A protein surface that mixes charged side chains, exposed backbone and small nonpolar patches sets its partner a difficult problem: each polar group taken out of water needs compensation, and each patch needs a side chain of matching shape. Such a site, built from helices, strands and loops, lies on the target here, an Rrf2 family transcriptional regulator from an Omnitrophica bacterium.

The target sequence is: MKLTLRTYYAVLALSAMIDESPAEERWHRIEEIATERGISESFLLQVFQDLKKTGLVNSKRGAQGGYALGRLPEKINLAEIIESVEGPILPCPVEDRGNGTAHPECWRALDRIWEDVRGQVHEVAEGHTLDEIAKRLKSDDPKMYYI

The starting design, a helical minibinder of 91 residues, is: SEEERIRRIVKEGMEVLLEYVEDEDDRDDVKYYLKALEKYPDDAEEVLAGMLYFFDDDYEEDKEVFEELFKALKEDPEKFIKKLIEFILSQ

However reasonable they look, all the structures and binding effects described here are computed, not measured. Each mutant is made from, and compared with, the best design so far, called the incumbent. Substitutions are always in the binder.

Tyr32→Phe + Tyr59→Met sharply decreases predicted affinity. In the incumbent, Tyr32 hydrogen-bonds to the target's Glu41 and Glu31 backbone, while binder Tyr59 rests against target Lys53. Phenylalanine lacks the hydroxyl for such bonds and methionine lacks the flat ring, so either loss could matter. The mutant cannot be placed reliably on the target.

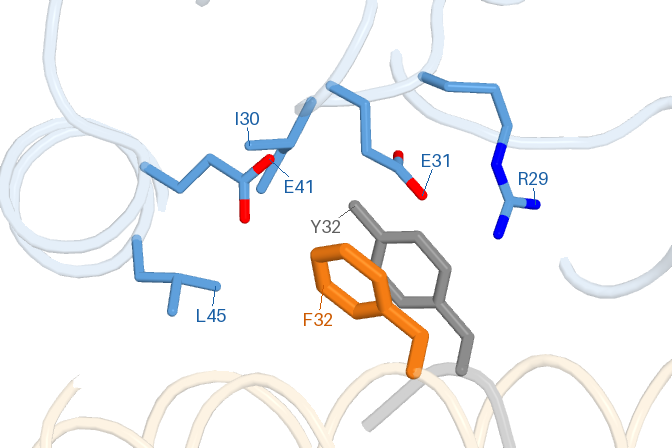
Tyr32→Phe, with the old side chain gray, the new one orange, and target residues including Glu31 and Glu41 blue. These views use one predicted model apiece and draw its polar contacts as dashes; the text counts only contacts that most of the models share.

Tyr40→Lys + Phe54→Gln gives a far poorer predicted binder, with no dependable bound structure. Binder Tyr40 normally hydrogen-bonds to target Glu41, and the Phe54 ring lies among the target's Ser59, Arg61, Gly66 and Tyr67. A flexible, polar glutamine probably fills that space badly, although its effect cannot be separated from the lysine's.

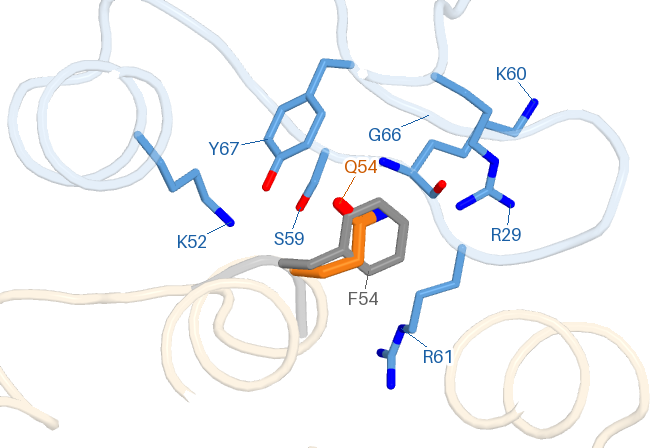
Phe54→Gln, laid onto the incumbent's pose, near target Ser59, Arg61, Gly66 and Tyr67.

With Asp25→Thr + Tyr32→Asn, predicted affinity is much lower. Both positions lie in the binder's second helix, where Asp25 touches target Gly62. Asparagine can form hydrogen bonds but may be too short to reach the tyrosine's partners; the mutant's own contacts are uncertain.

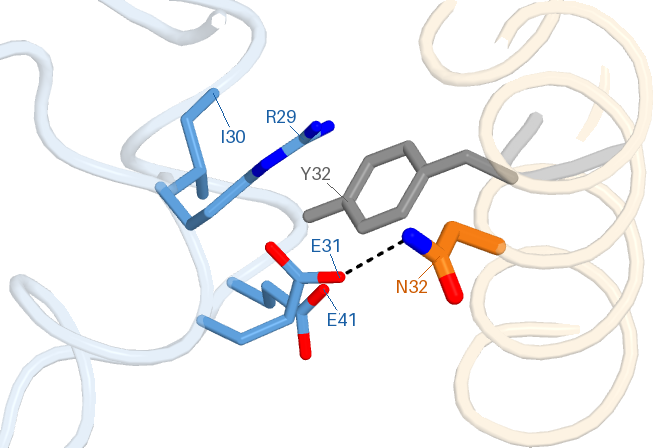
Tyr32→Asn beside target Arg29, Ile30, Glu31 and Glu41.

Tyr53→His + Phe54→Ser is predicted to destabilize the complex greatly. The incumbent's Tyr53 lies against target Gln49 and Lys53, next to Phe54 in the binder's third helix. Shrinking both aromatic residues plausibly removes much of the packing surface, and no convincing arrangement emerges.

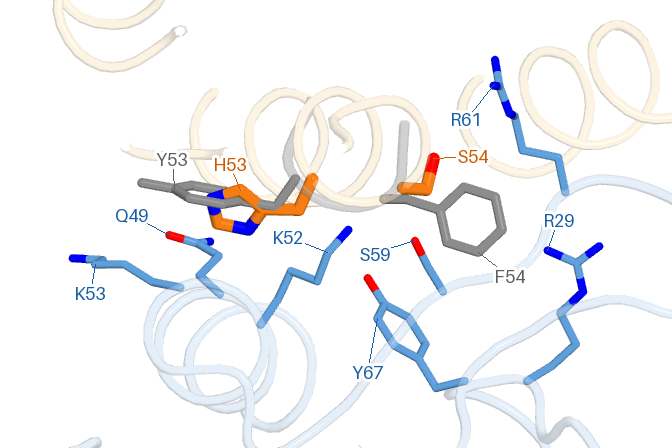
Tyr53→His + Phe54→Ser, laid onto the incumbent's pose, with target Gln49, Lys53, Arg61 and Tyr67.

The mutant Lys39→Ala + Tyr59→Trp is a much poorer predicted binder. Alanine cannot keep the salt bridges from binder Lys39 to target Glu31 and Glu41, and tryptophan adds bulk at a position facing target Lys53. Without a trustworthy model of the complex, neither can be singled out.

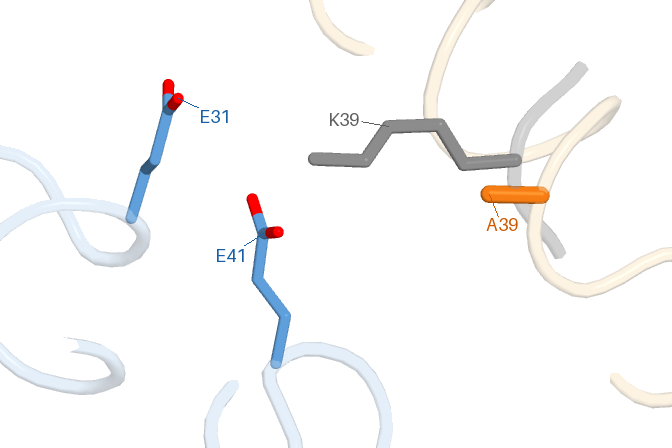
Lys39→Ala opposite target Glu31 and Glu41.

Ala36→Ile + Asp56→Met increases predicted affinity, and this mutant becomes the incumbent. Where alanine had no lasting contact, binder Ile36 reaches target Leu45, as binder Tyr33 now does too. Methionine keeps the backbone hydrogen bond to target Lys52, while binder Lys39 loses its bridge to target Glu31. Covering the nonpolar leucine is an attractive explanation, but the methionine may contribute.

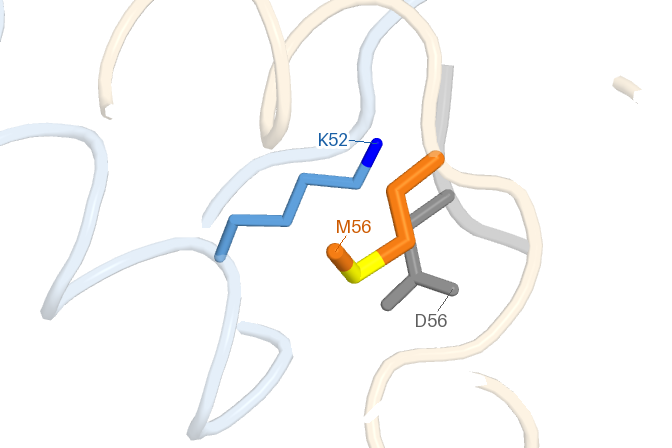
Asp56→Met next to target Lys52.

For Lys39→Tyr + Gln91→Asp, predicted affinity is far lower. Tyrosine forfeits the lysine's remaining salt bridge, to target Glu41. Aspartate adds charge at the binder's C terminus, whose backbone hydrogen-bonds to target Arg61 in the incumbent. Where either new side chain would settle is unresolved.

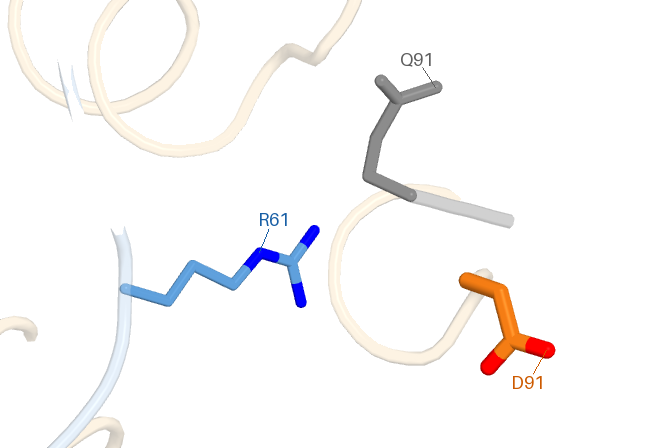
Gln91→Asp near target Arg61.

Phe55→Gln + Gln91→Tyr makes a poorer predicted binder. The new glutamine touches target Arg61 and adds a hydrogen bond to it, and the tyrosine retains the terminal backbone bond to the same arginine. These contacts do not explain the decline, though a new hydrogen bond need not repay the cost of displacing water.

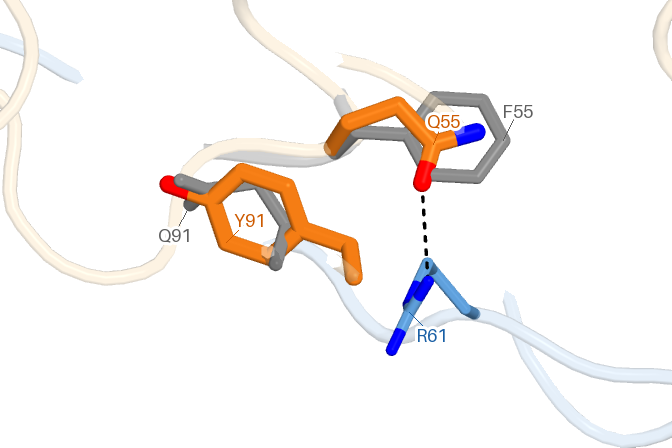
Phe55→Gln + Gln91→Tyr around target Arg61.

Asp29→Leu + Phe54→Tyr is predicted to destabilize the complex severely, leaving its geometry undefined. Leucine cannot reproduce the salt bridge between binder Asp29 and target Arg29. Tyrosine adds only a hydroxyl, but the closely surrounded Phe54 ring may have no room for one.

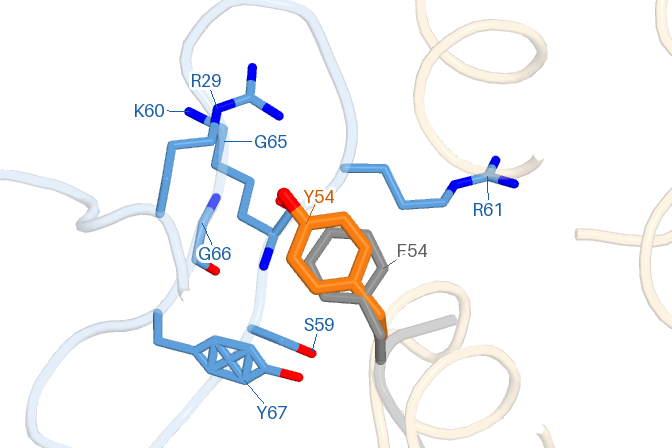
Phe54→Tyr among target Ser59, Lys60, Arg61, Gly66 and Tyr67.

With Asp25→His + Ile36→Arg, predicted affinity decreases steeply. Histidine enlarges the residue beside target Gly62, and arginine puts a long, charged chain where isoleucine meets target Leu45. The latter looks a poor chemical match, though no reliable structure confirms it.

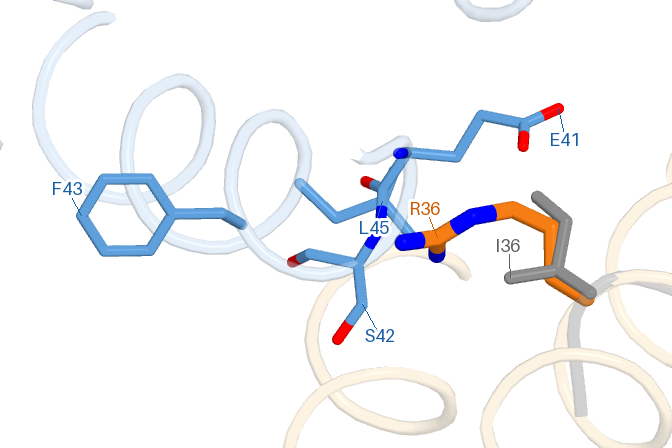
Ile36→Arg, laid onto the incumbent's pose, near target Glu41, Ser42 and Leu45.

Lys39→Glu + Tyr40→Phe lowers predicted affinity. The salt bridge to target Glu41 gives way to two neighboring negative charges. Phenylalanine still meets target Ser40 and Ser42 but loses the tyrosine's packing against Glu41 and its hydrogen bond to that residue's backbone. Both substitutions thus appear to weaken recognition of one glutamate.

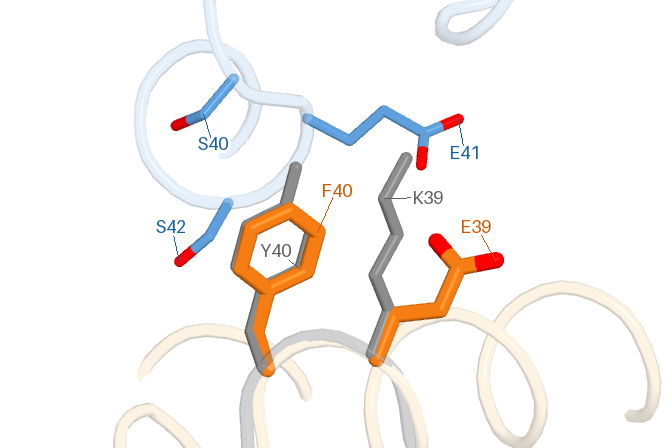
Lys39→Glu + Tyr40→Phe beside target Ser40, Glu41 and Ser42.

Gly50→Phe + Ile88→Glu yields a far poorer predicted binder, of uncertain placement. Binder Gly50 only grazes target Leu45 and Tyr67, but the gap need not be large enough for a ring. Binder Ile88 has no persistent target contact, so any harm from glutamate might act through the binder's own fold.

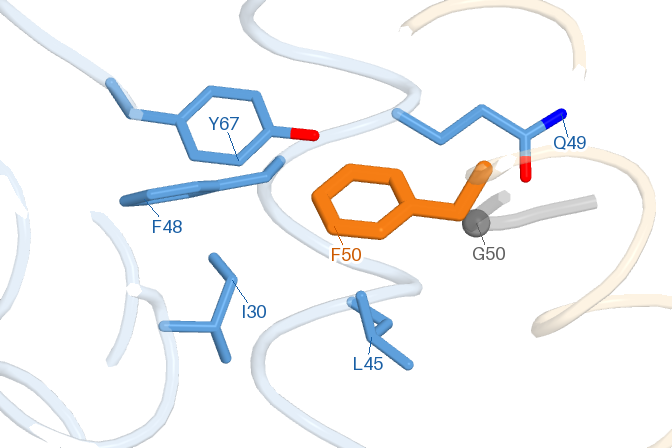
Gly50→Phe facing target Leu45, Phe48, Gln49 and Tyr67.

Predicted affinity for Asp25→Val + Ile36→His is much lower. Valine removes a charge beside target Gly62, and histidine offers target Leu45 a polar ring in place of an aliphatic partner. That would fit a nonpolar preference at binder position 36, but the substitutions are paired and the new contacts unknown.

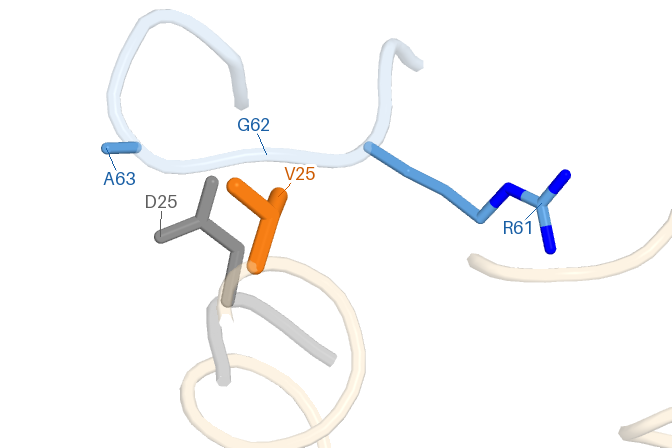
Asp25→Val by target Arg61, Gly62 and Ala63.

Lys39→His + Tyr40→Leu is predicted to destabilize the complex strongly, and no clear binding mode survives. Histidine, shorter than lysine and mostly neutral, is probably a weak partner for target Glu41, while leucine has no hydroxyl to offer that residue's backbone.

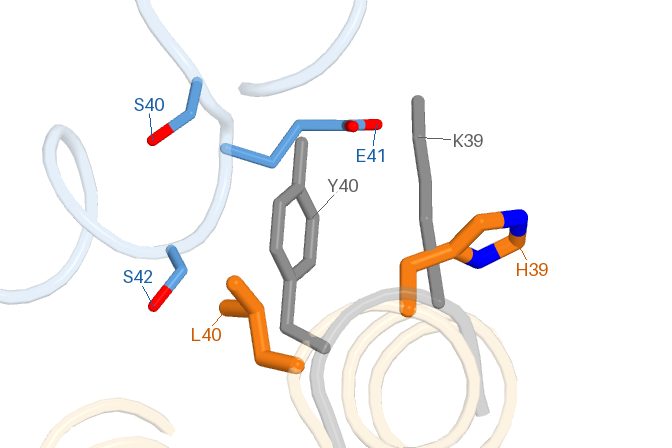
Lys39→His + Tyr40→Leu, laid onto the incumbent's pose, with target Ser40, Glu41 and Ser42.

Phe54→Ile + Phe55→Lys decreases predicted affinity. Isoleucine preserves the backbone hydrogen bond to target Ser59 but loses the ring's packing against Ser59, Gly66 and Tyr67. Lysine brings a positive charge close to target Arg61. A new salt bridge from binder Asp23 to that arginine apparently fails to compensate.

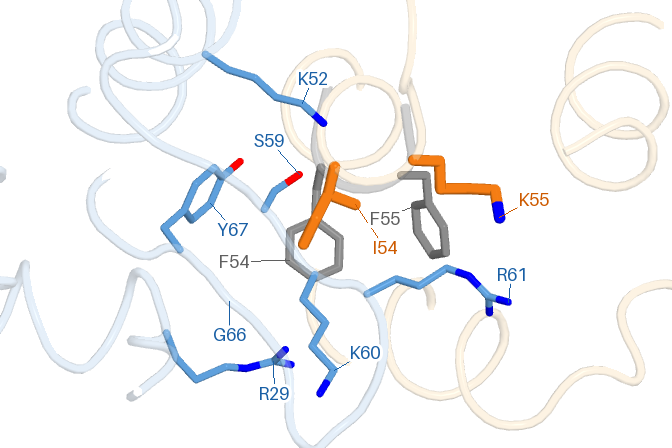
Phe54→Ile + Phe55→Lys with target Ser59, Arg61, Gly66 and Tyr67.

Asp29→Tyr + Phe55→Tyr leaves predicted affinity about the same, so the incumbent stays. Binder Tyr29 trades the salt bridge with target Arg29 for packing against Arg29 and Arg61, and still hydrogen-bonds to the target's Gly62 backbone. Binder Tyr55 lies against Arg61 as phenylalanine did. Aromatic contact with arginine may here offset the lost ion pair.

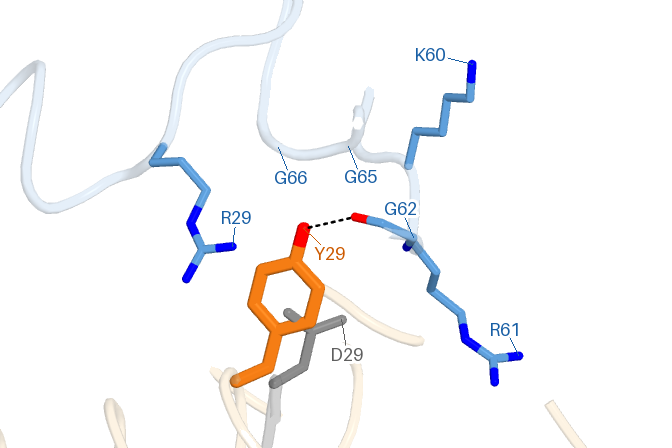
Asp29→Tyr near target Arg29, Arg61 and Gly62.

Asp26→Ser + Phe55→Ile produces a better predicted binder, and both substitutions are carried forward. Serine replaces a salt bridge to target Arg61 with a hydrogen bond, and isoleucine maintains the packing there. Binder Asp25 and Asp29 now also touch that arginine, and binder Asp28 meets target Gly62. A closer fit along this loop may outweigh the hydrogen bonds lost from binder Tyr32 and Tyr53 to target Glu41 and Lys53, respectively.

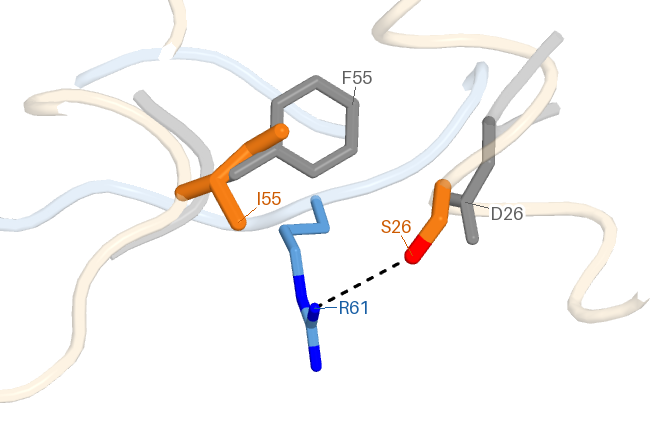
Asp26→Ser + Phe55→Ile around target Arg61.

With Leu17→Ala + Ala49→Gly, predicted affinity is far higher, and the mutant takes over as incumbent. Binder position 17 makes no sustained target contact before or after, and position 49 merely brushes target Gln49 in both forms. Elsewhere, binder Asp28 gains a hydrogen bond to the target's Ala63 backbone and binder Met56 settles against target Lys52, while binder Tyr32 loses its bond to the target's Glu31 backbone. Direct contacts do not account for the gain; the smaller residues may let the helices shift.

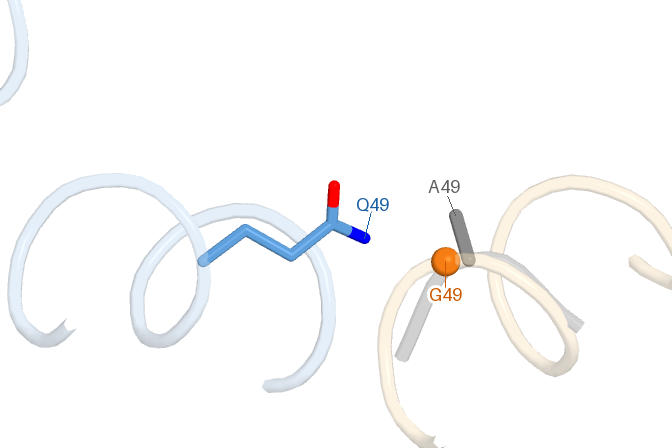
Ala49→Gly opposite target Gln49.

Tyr53→Trp + Ile55→Asp greatly decreases predicted affinity. Tryptophan lies against target Gln49 and Lys53 but lacks the tyrosine's backbone hydrogen bond to Lys52. Aspartate gains a salt bridge to target Arg61, yet binder Asp25 lets go of that arginine and binder Asp28 loses target Gly62 and Ala63. A larger ring, or another carboxylate near an already acidic helix, may disturb the fit.

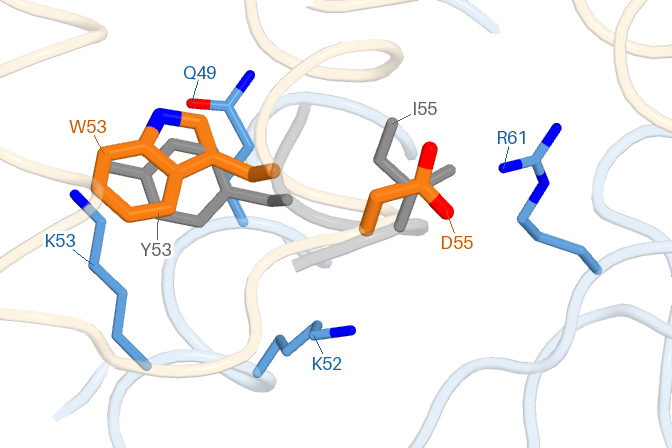
Tyr53→Trp + Ile55→Asp with target Gln49, Lys52, Lys53 and Arg61.

The best design overall carries Leu17→Ala + Asp26→Ser + Ala36→Ile + Ala49→Gly + Phe55→Ile + Asp56→Met. Its predicted affinity is far higher than the starting design's, and its interface is modelled with confidence.

Its sequence is: SEEERIRRIVKEGMEVALEYVEDEDSRDDVKYYLKILEKYPDDAEEVLGGMLYFIMDDYEEDKEVFEELFKALKEDPEKFIKKLIEFILSQ

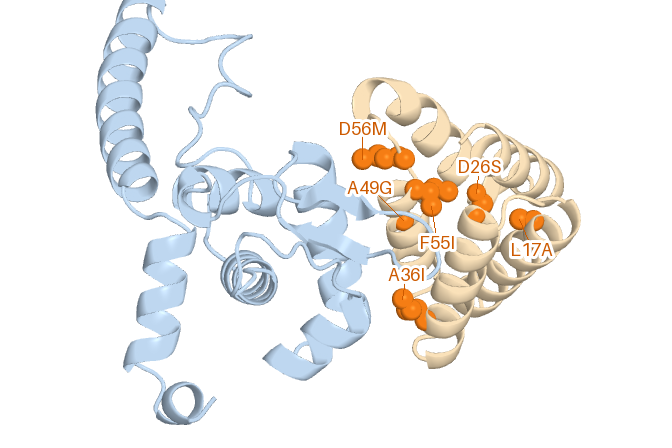
The whole final complex, with the target pale blue, the binder pale orange, and side chains that differ from the start as orange spheres.

The predictions favor a binder that surrounds the target's Arg61 and the adjoining loop, although paired substitutions make each positional preference an inference. Binder Phe54 packs broadly between that arginine and target Tyr67, and no replacement tried appears in a better mutant. Binder position 55 suits an uncharged packing residue such as isoleucine, phenylalanine or tyrosine. The binder's Asp25, Ser26, Asp28 and Asp29 line the loop with short polar side chains, with tyrosine apparently tolerated at 29.

Elsewhere, the favored binder offers Lys39 and Tyr40 to target Glu41, and Tyr53, Met56 and Tyr59 to target Gln49, Lys52 and Lys53. It keeps Tyr32, a nonpolar residue at 36, and small residues at 17, 49 and 50. The predictions argue against like charges beside target Glu41 or Arg61, charge of either sign at binder position 55, and smaller replacements for the rings at 32, 40, 53 and 54. They also discourage adding a hydrogen bond or salt bridge at the expense of the surrounding fit.